The target is a bacterial DUF1844 domain-containing protein.

Target sequence: MSEKEQHERKLIVDEDWKEQARREAEATQAAIDAERQAQQTQMPPASFALLVQSLVSQALVALGDAVHPLTGQRQVDLEMARFHIDMLGVLEEKTKGNLSRHEENALRGWLFDLRLRYVQKREAEQAAGQSEKPAPS

Starting binder sequence: SREAAIEQRKQVLALIASVIRVARKRKRGRPIPPADATADRMLSMFAELTGNDNLDSLERMLSQMYGFAMRQLRAVEAQ

Co-folded model of the target and the binder:
Amino acid sequence: MSEKEQHERKLIVDEDWKEQARREAEATQAAIDAERQAQQTQMPPASFALLVQSLVSQALVALGDAVHPLTGQRQVDLEMARFHIDMLGVLEEKTKGNLSRHEENALRGWLFDLRLRYVQKREAEQAAGQSEKPAPS
Amino acid sequence: SREAAIEQRKQVLALIASVIRVARKRKRGRPIPPADATADRMLSMFAELTGNDNLDSLERMLSQMYGFAMRQLRAVEAQ
């Protein structure tokens, strides 16, 4: 009796396979629930928190640090990342003296984190460009 | 480009969905795996920005953000 054939079939019905399928179903269900709720939910009221969160989200996406989509292709757009980080900087400057302590701490923390990520990604792109010859355009 | 803008908006949606998933895990007392570390940090900072640590409230606000982001994506796709 072929142990390899029994092992392959056992792996297909293994408890680990069932666990992965269950976790994928939970993730899919969460995404579907969020989409259904979004279809029934009215526009969010304007707030400083939502403005900051929107800019942070767009910066993280441009840095390629968002949750990996199904395609598997990662896009880093340093120019777009810099733009959203700079917009957060403008927001910090223009709101100075008008934020609660919690708002100020959160905005400062995100700016520090995003600027660090930006530098690291820029250095990684420069290193990749040095190992590959750029195509003339 | 239009294609790059669509892809960016799709990734924003996925990010918001991951933050919602983390909020639900925390409501149930479930562990937050390393793959969710960025989303968990976003949840914590969103709680700090709003001055609100009620997970049901935060999830509702995040779901509204998701809906708004979805409407923006659909508008770009339809142009």

All structures and binding changes described here are computed predictions, not measurements.

The first design carries L15I/E59R and is predicted to bind less strongly than the starting binder. Leu15, on the binder's first helix, lies against the target's Ser57, Leu60 and Ala66, whereas isoleucine reaches only Ala66. Branching closer to the backbone may make it a poorer fit. Binder position 59 offers little as either glutamate or arginine. The starting binder remains the current lead.

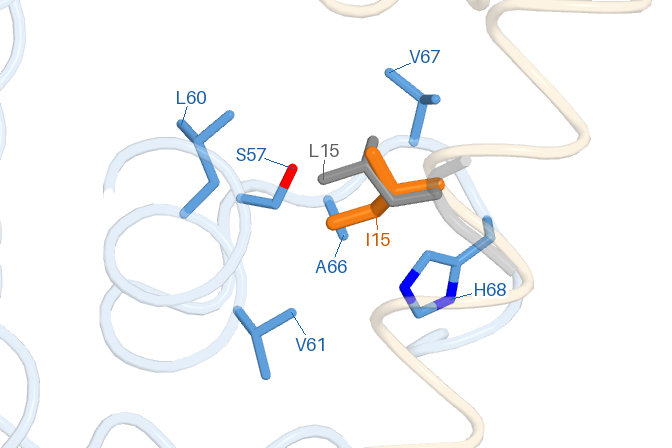
L15I near target Ser57, Leu60 and Ala66, with the old side chain in gray, the new one in orange and target residues in blue. Dashes in these pictures mark polar contacts in a single prediction; the text counts only contacts that most of the models share.

With L15H/Q64V, the binder likely ranks far below the current lead. His15 keeps the target's Ser57 and Ala66 but loses Leu60, and a polar ring is plausibly a poor partner for that aliphatic surface. Val64, on the binder's third helix, meets target Pro44 just as glutamine does.

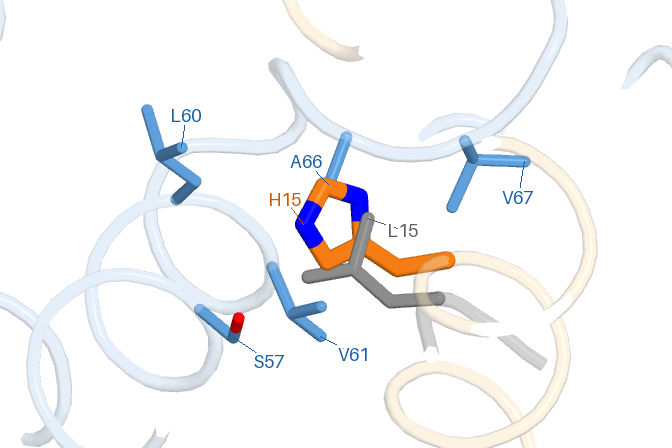
L15H beside target Ser57, Leu60, Val61 and Ala66.

Applied to the current lead, Q11G/F68L favors binding in the model, and both substitutions are carried forward. Gly11 gives up most of the glutamine's contact with target Val61, while nearby binder Gln8 gains a hydrogen bond to the backbone of target Gln58. Leu68 covers target Met43 and Pro44 as phenylalanine does. Removing a side chain may let the first helix settle differently, but the contacts do not show which substitution matters.

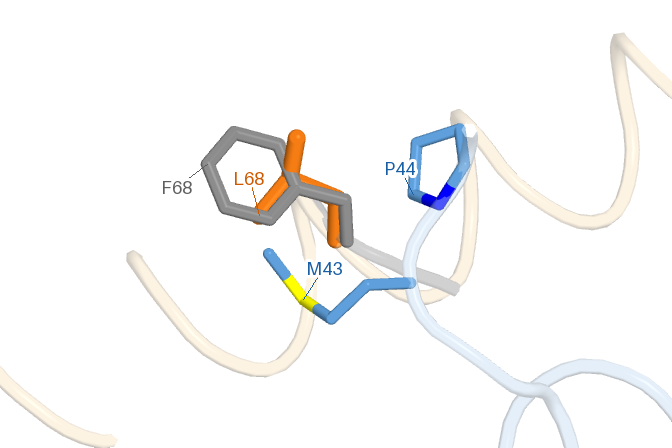
F68L with target Met43 and Pro44.

The R21I/A39E variant is predicted to bind about as strongly as the current lead and is not kept. Binder Arg21 only grazes target His68; isoleucine instead meets Glu26 and Ala30. Glu39, on the binder's second helix, just brushes target Val67. These contacts seem too peripheral to count for much.

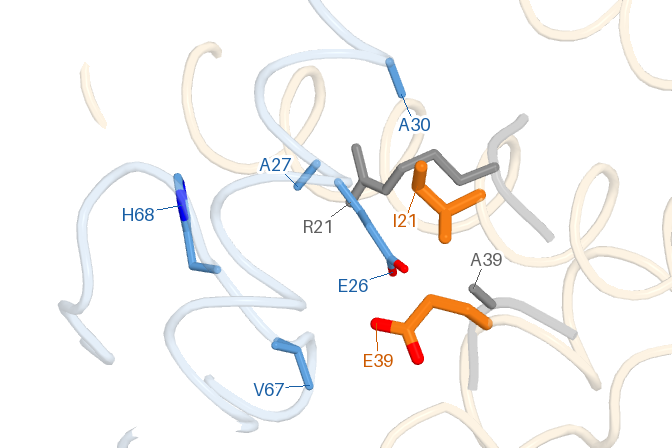
R21I and A39E with target Glu26, Ala30, Val67 and His68.

With R24N/R30K/R41Q, predicted binding falls far below that of the current lead. The model cannot place this variant reliably, so only the old contacts are informative. Binder Arg24 touches target Ala30, and Arg30, in a loop, sits near the like-charged target Arg23. Binder Arg41 lies against target Trp110 and forms a salt bridge with Asp113. Neutral glutamine cannot supply that charge, which makes R41Q a reasonable suspect, though it is not isolated.

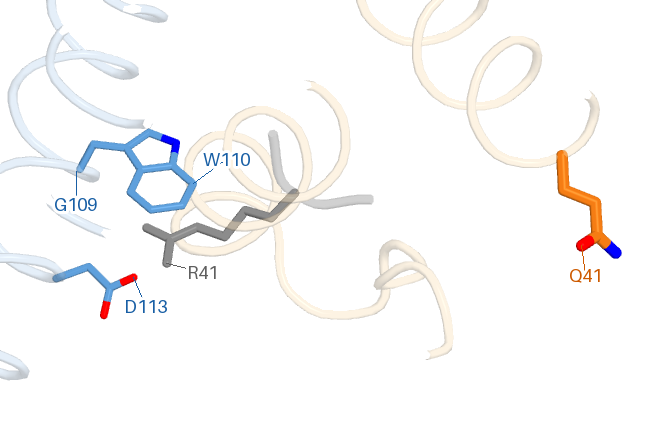
R41Q near target Gly109, Trp110 and Asp113, with the variant overlaid on the earlier design's pose.

Applied to the current lead, R21L/R30Y is binding-neutral in the prediction and is set aside. Leu21 finds target Glu26, and Tyr30 removes the positive charge near target Arg23 without gaining a lasting contact. Neither binder position appears to bear much load.

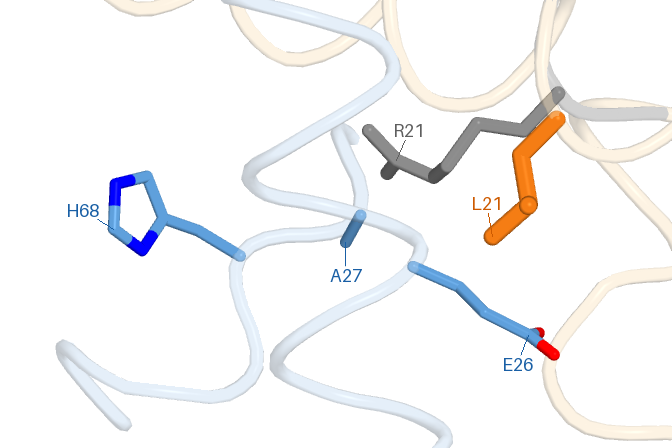
R21L with target Glu26, Ala27 and His68.

The L15W/R24L/L49S variant is predicted to bind less strongly than the current lead. The binder sits differently, with the bulky Trp15 reaching target Leu60, Ala66 and Val67 but leaving Ser57. Leu24 trades target Ala30 for glancing contacts with Ile32 and Arg36. Leu49, on the binder's second helix, normally nestles among target Phe48, Ala49, Val52, Glu103 and Ala106. Small, polar serine hardly engages this largely hydrophobic pocket, which probably contributes to the loss.

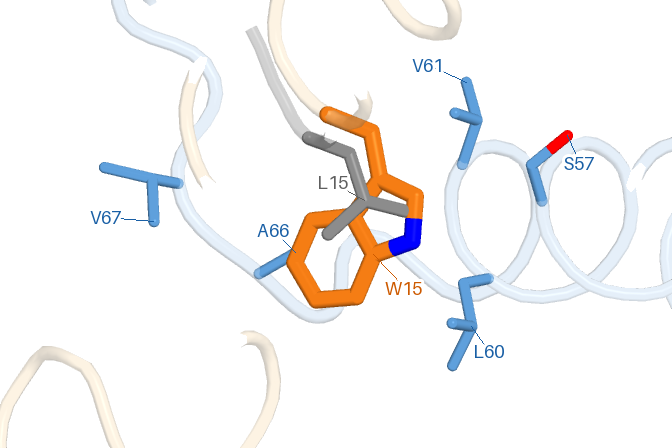
L15W among target Ser57, Leu60, Ala66 and Val67.

With Q8H/T38I/Y66K, the binder likely ranks above the current lead, and it takes over that role. Like the glutamine, His8 hydrogen-bonds to target Gln58 and touches Val61, but it also rests against Gln58, as a flat polar ring is well suited to do. Binder residue 38 moves from target Leu60 to Asp65, and Lys66 lightly touches target Gln40 where tyrosine had no stable partner. Binder Gln64 also gains a hydrogen bond to target Gln42. The benefit cannot be assigned to any one substitution.

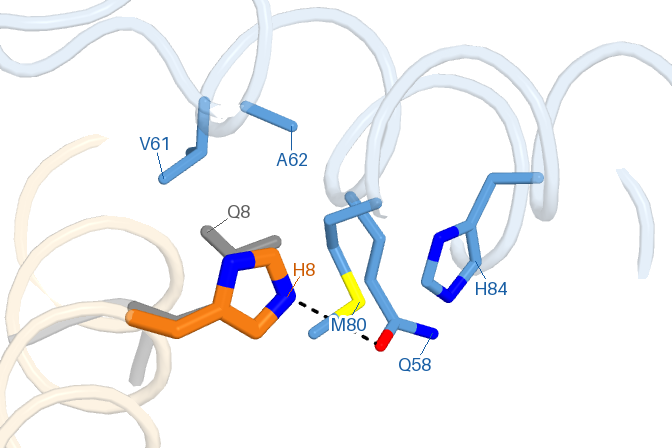
Q8H beside target Gln58, Val61 and Ala62.

Applied to the current lead, H8N/L49W strongly disfavors binding in the model. Asn8 hydrogen-bonds to the backbone of target Gln58 but no longer reaches Val61. Trp49 touches the same pocket residues as leucine, yet elsewhere binder Leu15 loses target Leu60 and binder Met45 loses target Val56. The large indole may be propping the surfaces apart.

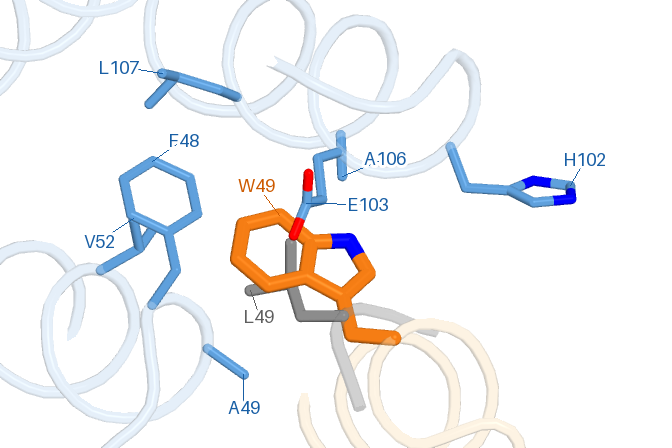
L49W among target Phe48, Ala49, Val52, Glu103 and Ala106.

The R9D/L15V/K66F variant is predicted to bind far less strongly than the current lead. Val15 retains only target Ser57, giving up Leu60 and Ala66, and Asp9 loses the arginine's faint contact with target Gln58. The binder moves, with Phe66 settling against target Ala31, Ala34 and Glu35, and the bond from binder Gln64 to target Gln42 disappears. The new contacts apparently do not make up for those lost.

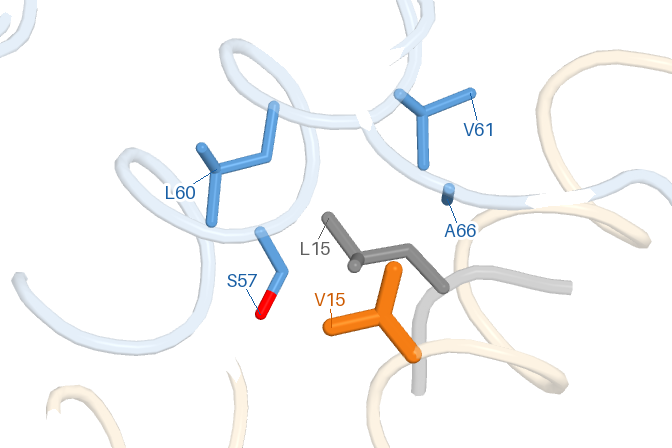
L15V with target Ser57, Leu60, Val61 and Ala66.

With E7R/M42F/R74D, the binder likely ranks alongside the current lead, which stays in place. Met42, on the binder's second helix, touches target Ser57, Leu60 and Trp110. Phenylalanine leaves Leu60 but spreads over Gln53, Val56, Ser57 and Trp110, and its backbone hydrogen-bonds to Gln53. Meanwhile binder Met45 loses target Gln53 and gains Ala106, so the two large side chains may compete for space. Binder positions 7 and 74 have little or no contact before or after.

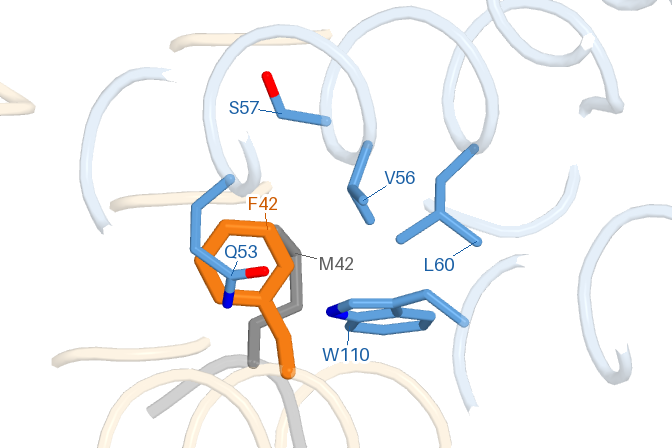
M42F with target Gln53, Val56, Ser57, Leu60 and Trp110.

Applied to the current lead, R24L/F46H/L49V is predicted to weaken binding severely. No trustworthy complex emerges. R24L removes a charge near target Arg36, which should do little harm in itself. The other substitutions strike neighboring hydrophobic contacts, making the binder's ring over target Ala49 and Gln53 polar and shortening the side chain in the Phe48 and Val52 pocket. Those are the likelier causes.

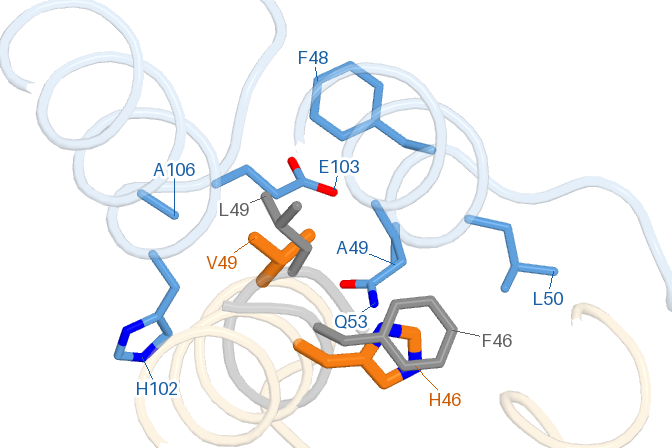
L49V and F46H near target Phe48, Ala49, Gln53 and Ala106.

The E7D/G11K/L49V variant is predicted to bind much less strongly than the current lead. Val49 keeps target Ala49 and Glu103 but falls short of Phe48, Val52 and Ala106, suggesting an underfilled pocket. Lys11 adds contacts with target Val61 and Val67, though it also puts a long, charged side chain where glycine leaves room. Binder residue 7 stays clear of the target.

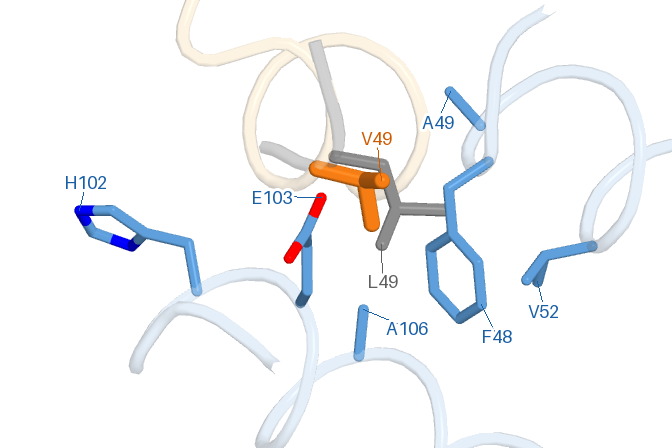
L49V among target Phe48, Ala49, Val52, Glu103 and Ala106.

With V12I/M42F/M45G, the binder likely ranks above the current lead and replaces it. Binder residue 12 moves from target Gln58 to Val61, a natural partner for isoleucine, although binder His8 loses its hydrogen bond. Phe42 again covers target Gln53, Val56, Ser57 and Trp110, with the backbone bond to Gln53. Gly45 largely vacates Gln53, Val56 and Trp110, the very surface the ring uses. Since the earlier design containing M42F showed no gain, phenylalanine may need this extra room, but Ile12 could also be responsible.

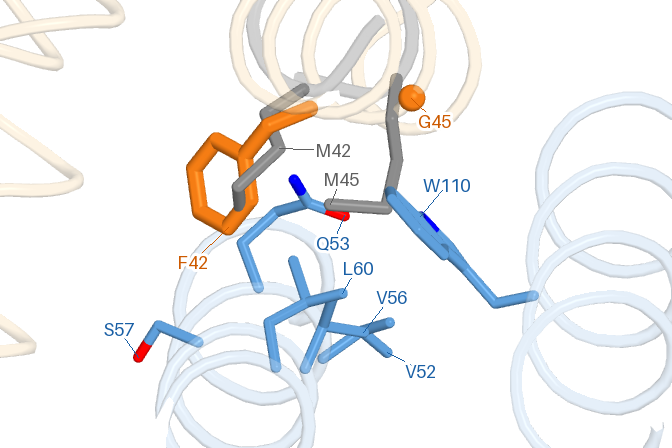
M42F and M45G with target Gln53, Val56, Ser57 and Trp110.

Applied to the current lead, F46Q/L68A/R71Q sharply disfavors binding in the model. The binder changes position, and Gln46 keeps target Gln53 but loses Ala49. Ala68 is too short to reach target Met43 and only skims Pro44, while binder residue 71 remains marginal beside Met43. Two hydrophobic contacts are thus eroded at once, and either could explain the drop.

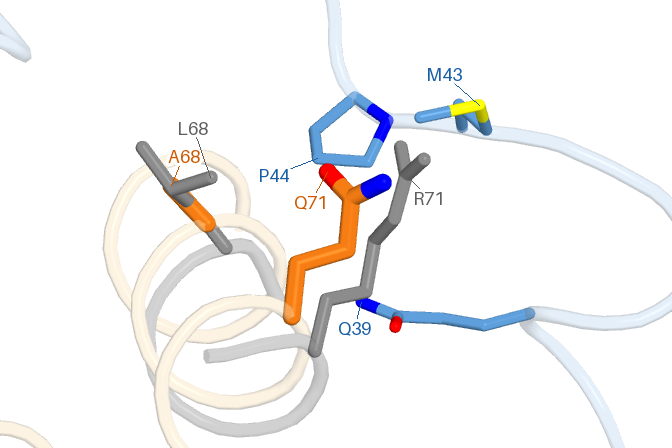
L68A and R71Q near target Gln39, Met43 and Pro44, with the old binder overlaid on the new pose.

The E7R/F42M/F46R variant is predicted to bind far less strongly than the current lead. Its placement is too uncertain to read new contacts. Binder Glu7 only grazes target Arg74, so the other substitutions look more consequential. Methionine returns to position 42 without Met45 beside it, and a charged arginine replaces the ring over target Ala49 and Gln53, probably leaving this surface poorly covered.

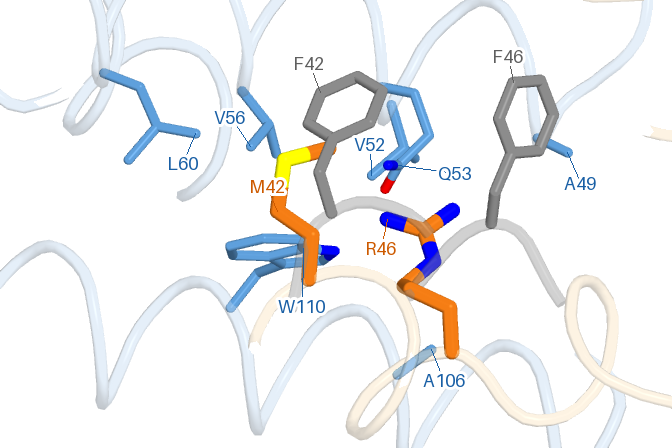
F42M and F46R near target Ala49, Gln53, Val56 and Trp110, with the variant overlaid on the earlier design's pose.

With F42H/F46I, the binder likely ranks below the current lead. His42 hydrogen-bonds to target Gln53 and Ser57 but loses Trp110, and Ile46 keeps Gln53 but loses Ala49. Binder Leu49 also slips off target Phe48. The polar bonds do not seem to compensate for the lost nonpolar contact.

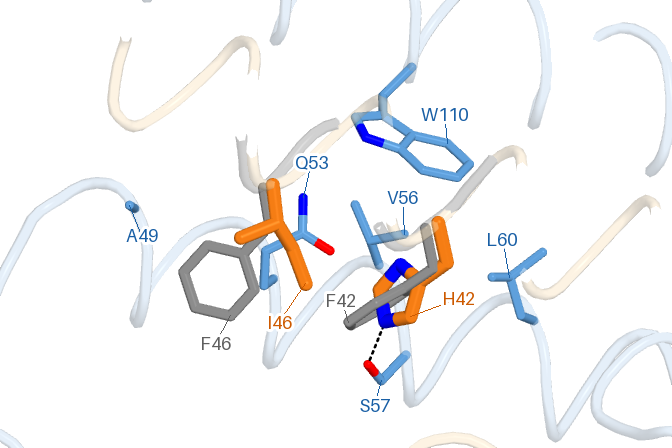
F42H and F46I with target Ala49, Gln53, Ser57 and Trp110.

The best design overall combines Q11G/F68L, Q8H/T38I/Y66K and V12I/M42F/M45G. It is predicted to bind far better than the starting binder, and its interface is modelled with confidence.

Final binder sequence: SREAAIEHRKGILALIASVIRVARKRKRGRPIPPADAIADRFLSGFAELTGNDNLDSLERMLSQMKGLAMRQLRAVEAQ

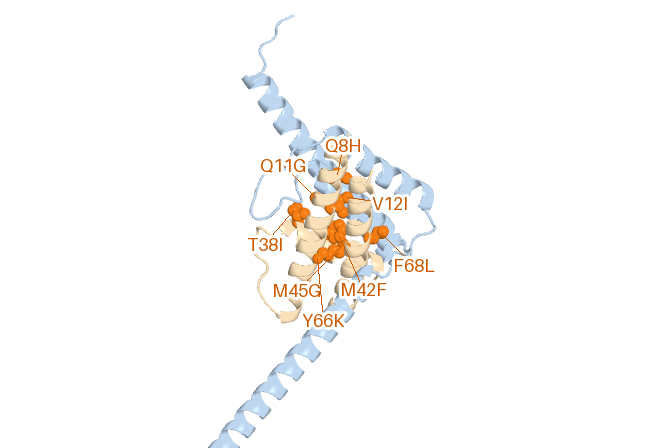
The whole final complex, with the target in pale blue, the binder in pale orange and side chains that differ from the start as orange spheres.

The predictions favor a well-fitted hydrophobic face on the binder's second helix, although substitutions always came in groups and individual preferences are inferred. That face has leucine at 49 in the pocket of target Phe48, Ala49, Val52 and Ala106, and phenylalanine at 46 over target Ala49 and Gln53. Phenylalanine at 42, with glycine making room at 45, spans target Gln53, Val56, Ser57 and Trp110. Arginine at 41 supplies a positive charge for target Asp113, and Ile38 meets target Leu60 and Asp65.

On the binder's first helix, the predictions favor leucine at 15, the only residue tried that touches both target Ser57 and Leu60, with His8 and Ile12 around target Val61 and glycine at 11. On the third, they favor a substantial nonpolar side chain at 68 against target Met43 and Pro44, while Gln64 bonds to target Gln42 and Met65 covers target Leu50 and Gln53.

The changes to avoid, by these predictions, are smaller, bulkier or polar replacements for binder Leu15 and Leu49, loss of the phenyl ring at 46, and probably neutralizing Arg41 or trimming Leu68. Binder positions 21, 30, 39 and 74 appear tolerant, but the substitutions tried there offer no predicted gain.